# Fitting an antibody to the RRM domain of tobacco eIF3B

How does an antibody hold a surface where greasy side chains sit right beside charged ones? This site placed leucine, valine and tyrosine among lysines and an arginine, partly on helices and partly on a loop with exposed backbone. Covering the nonpolar groups meant displacing water from their polar neighbours, which then needed new partners.

The target was the RRM domain of eukaryotic translation initiation factor 3 subunit B from Nicotiana tabacum: NILVVDNLPVVPKEKFEKLEGVVRKIYSQLGVIKEDGLWMPVDPETHKTLGYCFIEYNTPQEAELSKEKTHGYKLDRSHIFAVNMFDD

The starting binder was an antibody Fv: VH: EVQLVESGGGLVQPGGSLRLSCAASGFTFSSYLMSWVRQAPGKGPEWVANIYSDGSITHYVDSVKGRFTISRDNAKNSLYLQMNSLRAEDTAVYYCARAGELQRPLDYWGQGTLVTVSS VL: DIQMTQSPSSLSASVGDRVTVTCRASEFIYETLNWYQQKPGKAPKVLIYAADKLQSGVPSRFSGSGSGTDFTLTISSLQPEDFATYYCQQVLLFPSTFGQGTKLEIK

A model of the two together, with the target as the first chain:
């Protein structure tokens, strides 16, 4: 029930909250994200995001639906979401 | 070739109910996200509600939540809007519109059906 | 909700003029912005999607630009059939929202 959302913008520390907030809003419209269920890794040296994030939903059904509805979504000309299930 | 035909509009008193229908043809209805968009006289369009291709998710503008219900019957190529507790501000032409799930431009619209809410 | 503000509300122009219409979003919407044309008594018709992509069948005199919060629709040489009202629409988040419109009138 974890998604990997790839091809996100790579942003510096100053823009992290804005990007995370937008991604959270988009994916919250498709299911209930677990407490602390969205995390967006950053490069420890540059503090820039790495262009992907993980989203854990309460149920696998929500995760699969979100993959189906958002894979290929074009945010802008440079960023087309690539969404896959993260299997544990 | 793509056609969307709305019906069910009319004059209704405040507090009343009305059910709108939209008959779709010329495309694979079950593959598309569908929306209702309304336009009050002299105003711009207002998106009202949408429903995903398989009926799995719906969204509503806040002003109609709890009063309007969007639904679809893919076997009948039909989209519906059940409108309850109607108010004067719901007076508008209501359009049925087709959108792709990913890019969501409303690429085909019906001609609309007029709903008038007046005492 | 994301508010969309268009300017101007109306303008008058002559055939052959270059016309620009602007749309501002209250939040950053990247390029998730569509433009529609509506003539009296008709449903709106999409012109531009994804901020700058021309819909099939739309004349090349129409173009869109912008990203983030500020967007522009341009008609490079106004034709008599372009007399209409123009609307922008954000599609980043539901509820999807339209601008209030720009009415283009012929002088």
């Amino acid at each position: 029930n974890i998604l990997v959302v790839d091809n996100l913008p790579v942003v510096p520390k100053e823009k992290f909250e804005k990007l995370e907030g937008v991604v959270r809003k988009i994916y919250s419209q498709l299911g209930v994200i677990k407490e602390d269920g969205l995390w967006m890794p950053v490069d420890p040296e540059t503090h820039k995001t790495l262009g992907y994030c993980f989203i854990e939903y309460n149920t696998p059904q929500e995760a699969e639906l979100s993959k189906e509805k958002t894979h290929g979504y074009k945010l802008d000309r440079s960023h087309i979401f690539a969404v896959n299930m993260f299997d544990d | 070739e793509v056609q969307l035909v709305e019906s069910g509009g009319g004059l209704v008193q405040p507090g009343g109910s009305l059910r709108l229908s939209c008959a779709a043809s010329g495309f694979t209805f079950s593959s598309y996200l569908m929306s209702w968009v309304r336009q009050a006289p002299g105003k711009g369009p207002e998106w009202v509600a949408n429903i995903y291709s398989d009926g799995s998710i719906t969204h509503y503008v806040d002003s109609v939540k709890g009063r309007f219900t969007i639904s679809r019957d893919n076997a009948k190529n039909s989209l519906y809007l059940q409108m309850n507790s109607l108010r004067a501000e719901d007076t508008a032409v209501y359009y049925c519109a087709r959108a792709g799930e990913l890019q969501r431009p409303l690429d085909y619209w019906g001609q609309g059906t007029l709903v008038t809410v007046s005492s | 909700d994301i508010q969309m503000t268009q300017s101007p509300s109306s303008l008058s122009a002559s055939v052959g003029d270059r016309v620009t219409v602007t749309c501002r979003a209250s939040e950053f919407i990247y390029e998730t912005l569509n433009w529609y044309q509506q003539k009296p008594g008709k449903a709106p018709k999409v012109l531009i999607y994804a901020a700058d992509k021309l819909q099939s069948g739309v004349p090349s005199r129409f173009s869109g630009s912008g990203s983030g919060t500020d967007f522009t629709l341009t008609i490079s040489s106004l034709q008599p059939e372009d007399f209409a009202t123009y609307y922008c629409q954000q599609v980043l988040l539901f509820p999807s929202t339209f601008g209030q419109g720009t009415k283009l009138e012929i002088k």

HC and LC mark the binder's heavy and light chains, each numbered sequentially, and residues without a chain label belong to the target. All structures and outcomes here came from computational prediction, and none was measured.

At the start, the LC lay against the helix carrying K18, V22 and K25 and against the loop from Y73 to R77. The HC reached Q29, L30, K69 and the near end of that loop. At each step, a script mutated the best design so far, which we will call the template, and the result was compared with it.

## HC Y52->N and LC F28->L

With HC Y52->N and LC F28->L, predicted affinity was higher. The tyrosine in CDR-H2 had rested on L30 and K69, whereas the asparagine only grazed Q29. In CDR-L1, the leucine gave up phenylalanine's contact with K18.

So both positions touched less, but the antibody also shifted. HC I57 moved from L65 to G31, LC Y30 reached P9, and LC E27 formed a salt bridge with K18, while HC H59 lost its hydrogen bond to the Q29 backbone. Removing bulk may have allowed a better overall fit, though neither mutation could be credited alone. This design became the template.

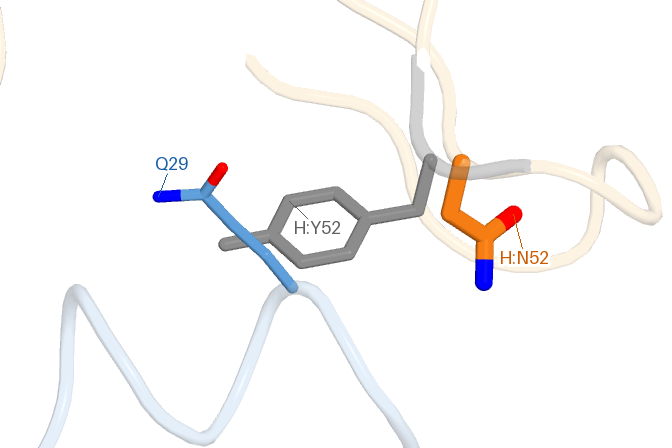
HC Y52->N near Q29, with the old binder laid onto the new pose; in the close-ups, old side chains are gray, new ones orange and target residues blue. Here and below, any dashes link polar atoms that lie close in one sampled model; some don't hold up in repeat predictions, and the text doesn't count them.

## HC L33->N and LC L93->K

Computed binding went down sharply with HC L33->N and LC L93->K, and no reliable pose emerged. HC L33, in CDR-H1, had leaned on Q29. LC L93, in CDR-L3, had covered V22 and made a backbone hydrogen bond with K25. Both replacements were polar, and the lysine brought positive charge toward a helix already carrying K18 and K25. Either change could have spoiled the fit.

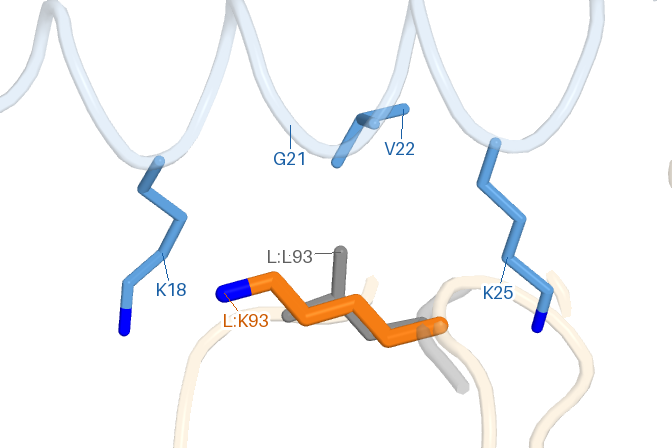
LC L93->K laid onto the template's pose, beside K18, G21, V22 and K25.

## HC L102->R and LC E31->R

The variant with HC L102->R and LC E31->R ranked far lower and could not be placed with confidence. The CDR-H3 leucine had touched Q29 and Y73. The CDR-L1 glutamate had formed salt bridges with K74 and R77, along with hydrogen bonds to the loop's backbone. Reversing its charge probably turned attraction into repulsion, and the other arginine added still more positive charge.

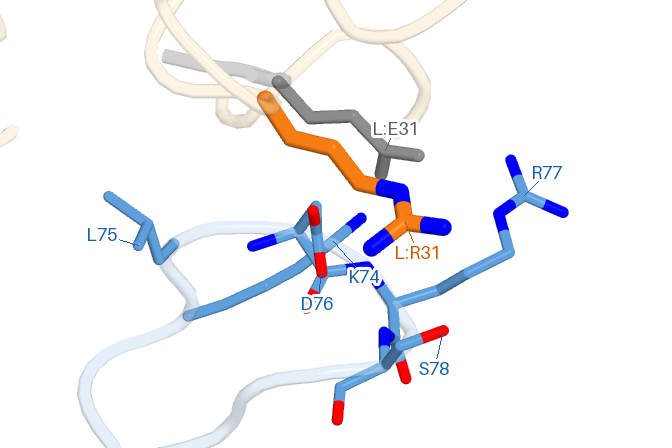
LC E31->R laid onto the template's pose, beside the loop from K74 to S78.

## HC Q103->K

On its own, HC Q103->K was predicted to be strongly deleterious, leaving no dependable pose. This CDR-H3 glutamine had lain against Y73 and hydrogen-bonded to both Y73 and the K74 backbone. An amide can donate and accept hydrogen bonds, whereas lysine's charged tip can only donate. Lost bonding and repulsion from K74 were both plausible causes.

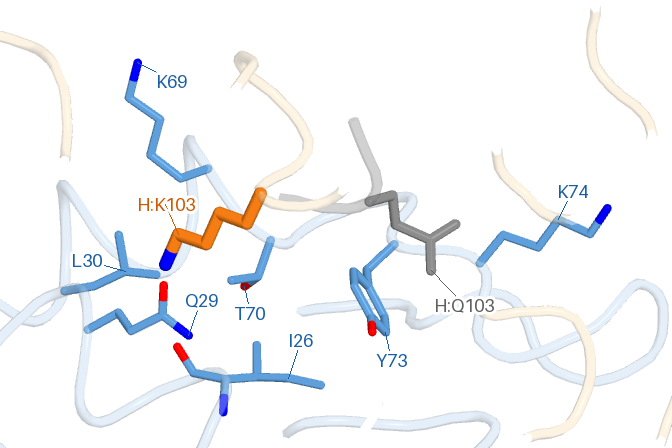
HC Q103->K laid onto the template's pose, with Q29, K69, Y73 and K74 among the target residues shown.

## HC N52->E and LC E31->S

HC N52->E together with LC E31->S gave a much lower predicted affinity. The new HC glutamate merely brushed L30 and found no charged partner. The serine kept the backbone hydrogen bond with L75 and the contact with D76, but the salt bridges to K74 and R77 were gone. LC Y30 also lost P9, and LC T32 lost L75. Holding the backbone apparently did not replace pairing the charges, although the HC mutation may have contributed.

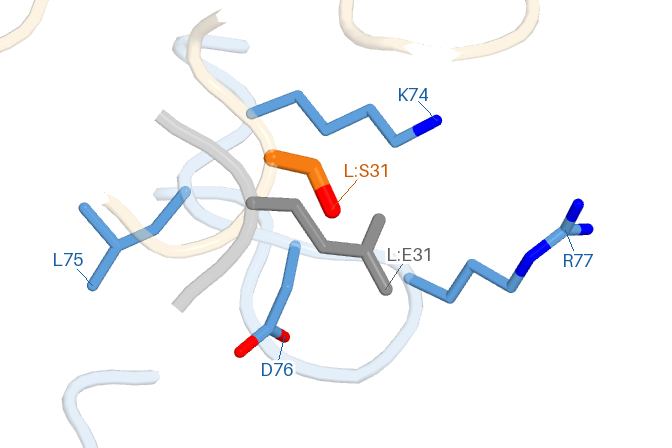
LC E31->S beside K74, L75, D76 and R77.

## LC Y30->N and LC T32->A

The pair LC Y30->N and LC T32->A was expected to make a far weaker binder, and its placement was uncertain. In CDR-L1, the tyrosine had spread over P9, L75 and D76, while the threonine also touched L75. Shrinking both presumably uncovered that nonpolar patch.

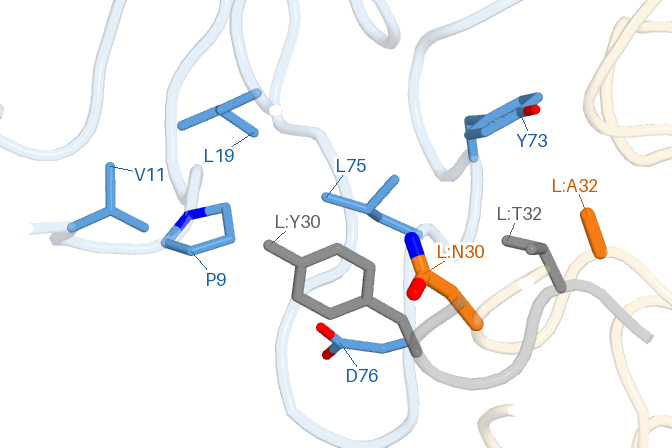
LC Y30->N and LC T32->A, with target residues including P9, Y73, L75 and D76.

## LC Y30->N and LC D52->N

Combining LC Y30->N with LC D52->N also sent computed binding steeply down, with no convincing pose. The ring over P9 and L75 was removed again. This time CDR-L2 also lost the aspartate that had paired with K74 and R77, and asparagine offered a similar shape without the charge. The shared mutation cast suspicion on losing the tyrosine, but that was never tested alone.

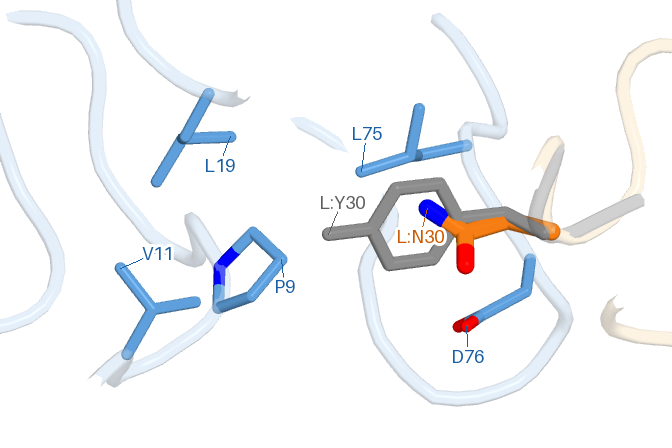
LC Y30->N laid onto the template's pose, near P9, V11, L19, L75 and D76.

## HC L33->F and HC L102->F

With HC L33->F and HC L102->F, the design ranked lower. HC F33 still touched Q29. HC F102 kept leucine's contacts with Q29 and Y73 and extended to I26, L30 and T70. HC E101 even gained a salt bridge with K69, although LC E31 no longer lay against K74. The contacts did not readily explain the decline, a reminder that touching more of the target need not mean fitting it better.

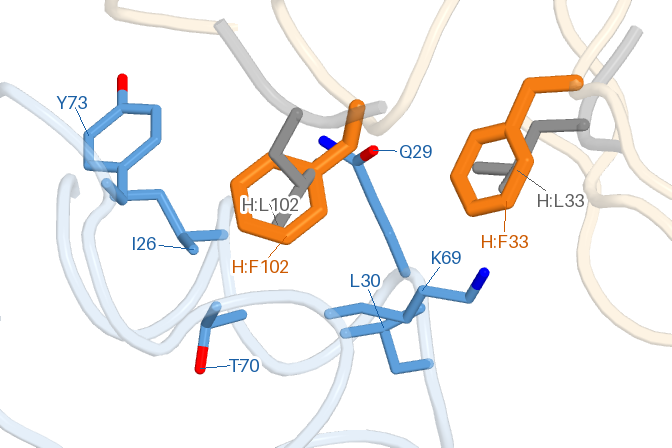
HC L102->F and HC L33->F beside I26, Q29, L30, K69, T70 and Y73.

## HC L102->Y and LC A50->Y

Predicted affinity was far lower for HC L102->Y with LC A50->Y. The HC tyrosine left Q29 and Y73 for K69. In CDR-L2, the other tyrosine rested on K74, but the backbone hydrogen bond that alanine had made there disappeared. The antibody shifted and lost the contacts with G31, K18 and P9 gained in the first step. The larger rings may not have fitted the template's arrangement.

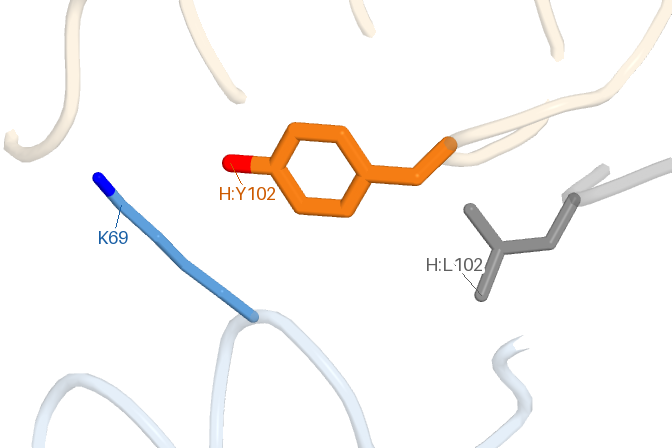
HC L102->Y beside K69, with the old binder laid onto the new pose.

## LC T32->L and LC L92->F

LC T32->L plus LC L92->F was predicted to be highly deleterious and yielded no trustworthy pose. The threonine had touched L75, and the CDR-L3 leucine had sat on V22. Nonpolar replacements might seem suited to such partners. However, leucine's side chain could offer no hydrogen bond to the nearby loop, and phenylalanine may have crowded the helix.

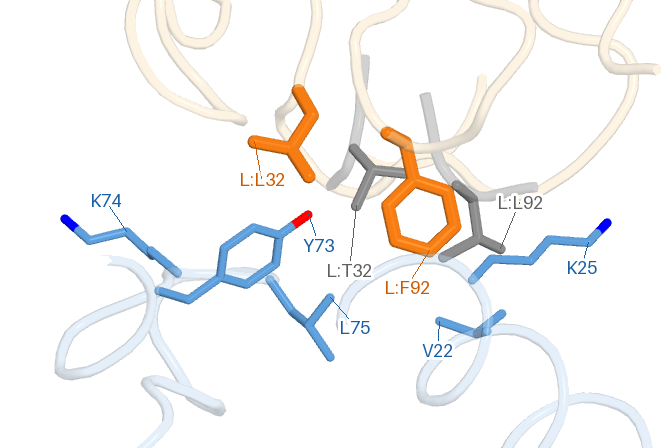
LC L92->F and LC T32->L near V22, K25, Y73, K74 and L75.

## HC L102->Y and LC L92->W

A much weaker binder was expected from HC L102->Y and LC L92->W, again without a credible pose. Large rings replaced the leucine against Q29 and Y73 and the leucine against V22. Each position had now accepted an aromatic poorly in more than one combination, which suggested limited room without showing which ring mattered more.

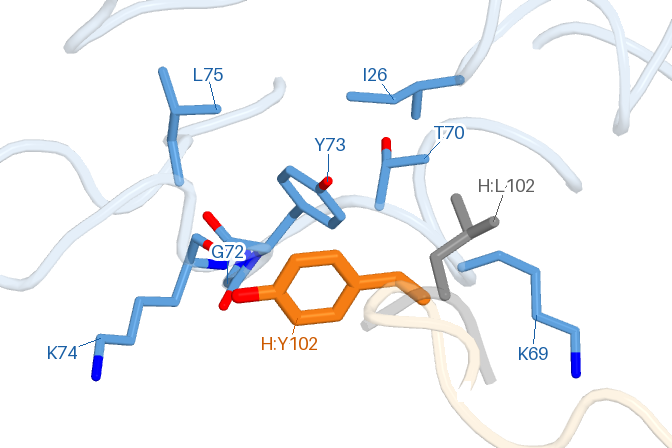
HC L102->Y laid onto the template's pose, with target residues including I26, K69, T70 and Y73.

## LC L28->F and LC T32->Q

Computed binding went up with LC L28->F and LC T32->Q. The first mutation restored the original phenylalanine, and this position now made a backbone hydrogen bond with K18, where leucine had held no lasting contact. Threonine had simply touched L75. The glutamine lay against both Y73 and L75, and hydrogen-bonded to Y73 and to the backbone of K74 and L75. Nearby, LC E31 settled against R77 and LC L93 reached K18.

Glutamine seemed to provide the reach and polar tip that alanine and leucine could not combine, though the gain belonged to the pair. Both mutations entered the template.

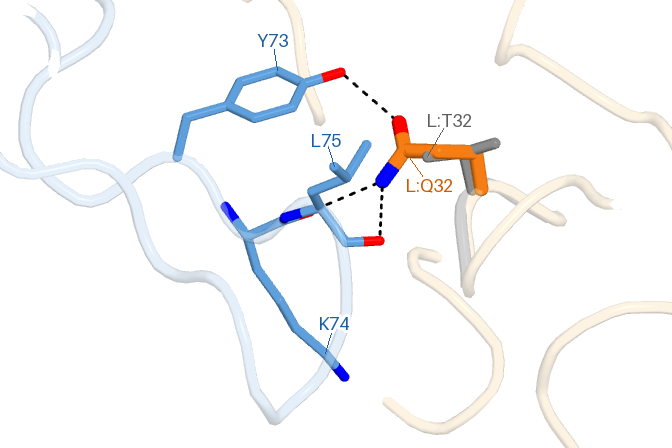
LC T32->Q against Y73, K74 and L75.

## LC F94->Y

LC F94->Y was predicted to be neutral. This CDR-L3 phenylalanine had lain across K25 and Q29, and tyrosine kept only K25. Its hydroxyl found no hydrogen bond on the target, and the template stayed unchanged.

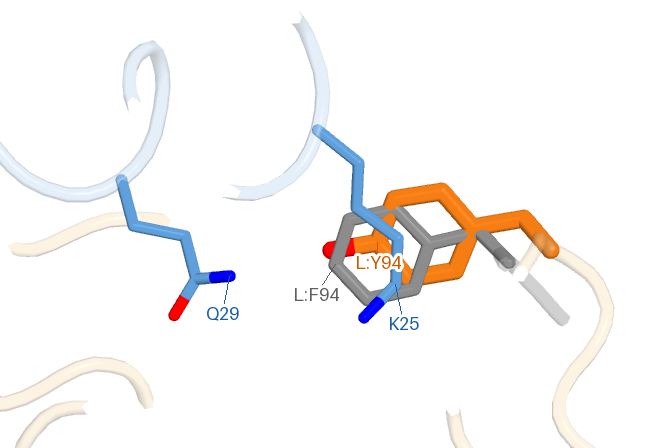
LC F94->Y beside K25 and Q29.

## LC F94->E

With LC F94->E, predicted affinity again stayed about level. Glutamate also kept K25 and lost Q29, and it formed no salt bridge despite the lysine beside it. That both a ring and an acid were tolerated suggested an undemanding position. The template kept its phenylalanine.

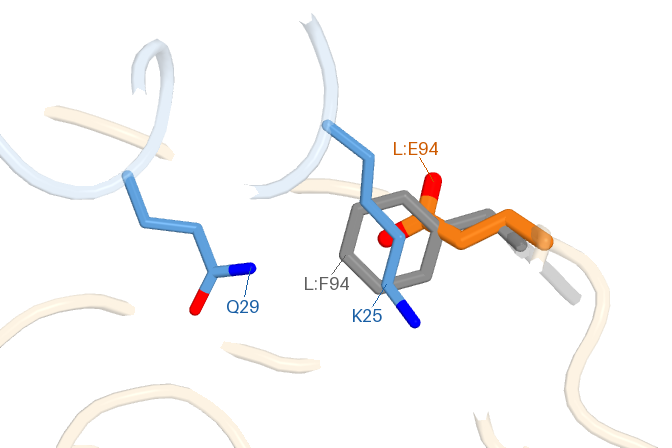
LC F94->E beside K25 and Q29.

## LC F28->V and LC F94->M

The combination of LC F28->V and LC F94->M ranked lower. Valine preserved the backbone hydrogen bond with K18, and methionine, like the other replacements at its position, touched only K25. Elsewhere, LC E31 lost its close contact with K74, and LC A50 lost its backbone hydrogen bond to it. Given the tolerance at LC position 94, valine was the likelier cause, perhaps through the shape of CDR-L1, but it was not isolated.

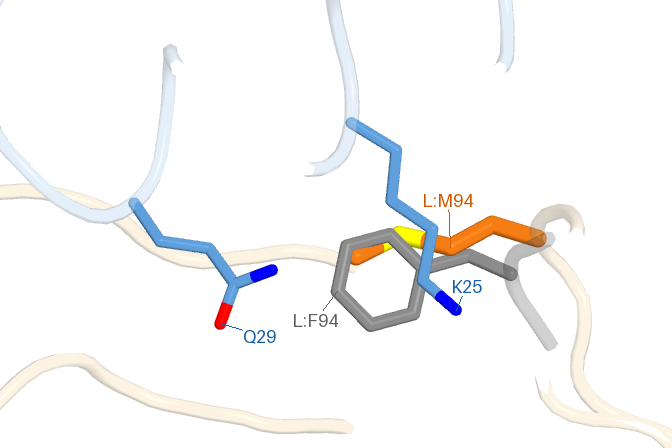
LC F94->M beside K25 and Q29.

## HC L102->I

HC L102->I was predicted to be beneficial. In this template, the leucine had touched Q29, L30 and Y73, yet isoleucine made no persistent target contact. Its neighbour HC E101 formed a salt bridge with K69. Isoleucine branches closer to the backbone and may have reshaped CDR-H3 or eased crowding, consistent with the poor showing of larger residues here. The bridge was probably not the whole explanation, since it had also appeared in the lower-ranked phenylalanine variant. This mutation was kept.

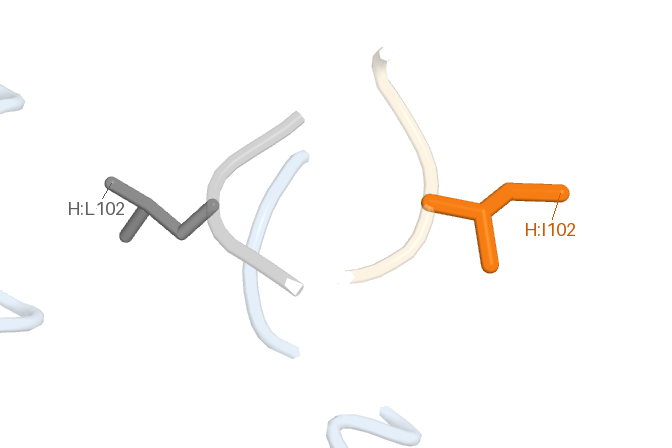
HC L102->I, with the old binder laid onto the new pose and no target residue close enough to be drawn.

## What this target wanted from a binder

The best design overall carried HC Y52->N, HC L102->I and LC T32->Q, with LC F28 back in place. It ranked far higher than the start, and its interface was modelled with confidence.

Its sequence was: VH: EVQLVESGGGLVQPGGSLRLSCAASGFTFSSYLMSWVRQAPGKGPEWVANINSDGSITHYVDSVKGRFTISRDNAKNSLYLQMNSLRAEDTAVYYCARAGEIQRPLDYWGQGTLVTVSS VL: DIQMTQSPSSLSASVGDRVTVTCRASEFIYEQLNWYQQKPGKAPKVLIYAADKLQSGVPSRFSGSGSGTDFTLTISSLQPEDFATYYCQQVLLFPSTFGQGTKLEIK

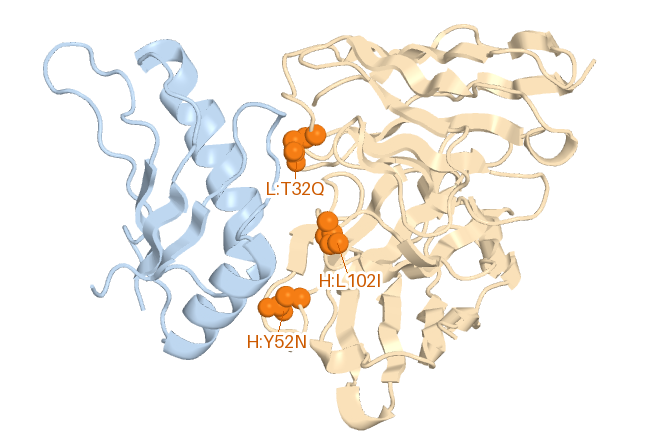
The whole final complex, with the target in pale blue, the binder in pale orange and side chains that differ from the start as orange spheres.

The predictions favored acids facing the target's positive charges: LC E31 at K74 and R77, LC D52 at K74, LC E27 at K18 and HC E101 at K69. They favored neutral amides at HC Q103 and LC Q32, which could lie against Y73 while hydrogen-bonding to the loop's backbone.

For packing, they favored the ring of LC Y30 over P9 and L75, leucines at LC positions 92 and 93 over V22, and HC L33 against Q29. Compact residues at HC positions 52 and 102 suited the best model, while LC position 94 tolerated quite different chemistry.

The changes to avoid were adding positive charge, stripping the acids that faced K74 and R77, shrinking LC Y30, and putting large rings at HC position 102 or LC position 92. Most of these warnings came from paired mutations, and the most direct was against lysine at HC position 103. Above all, the predictions favored a binder that paired the loop's charges and backbone while covering its nonpolar groups without crowding them.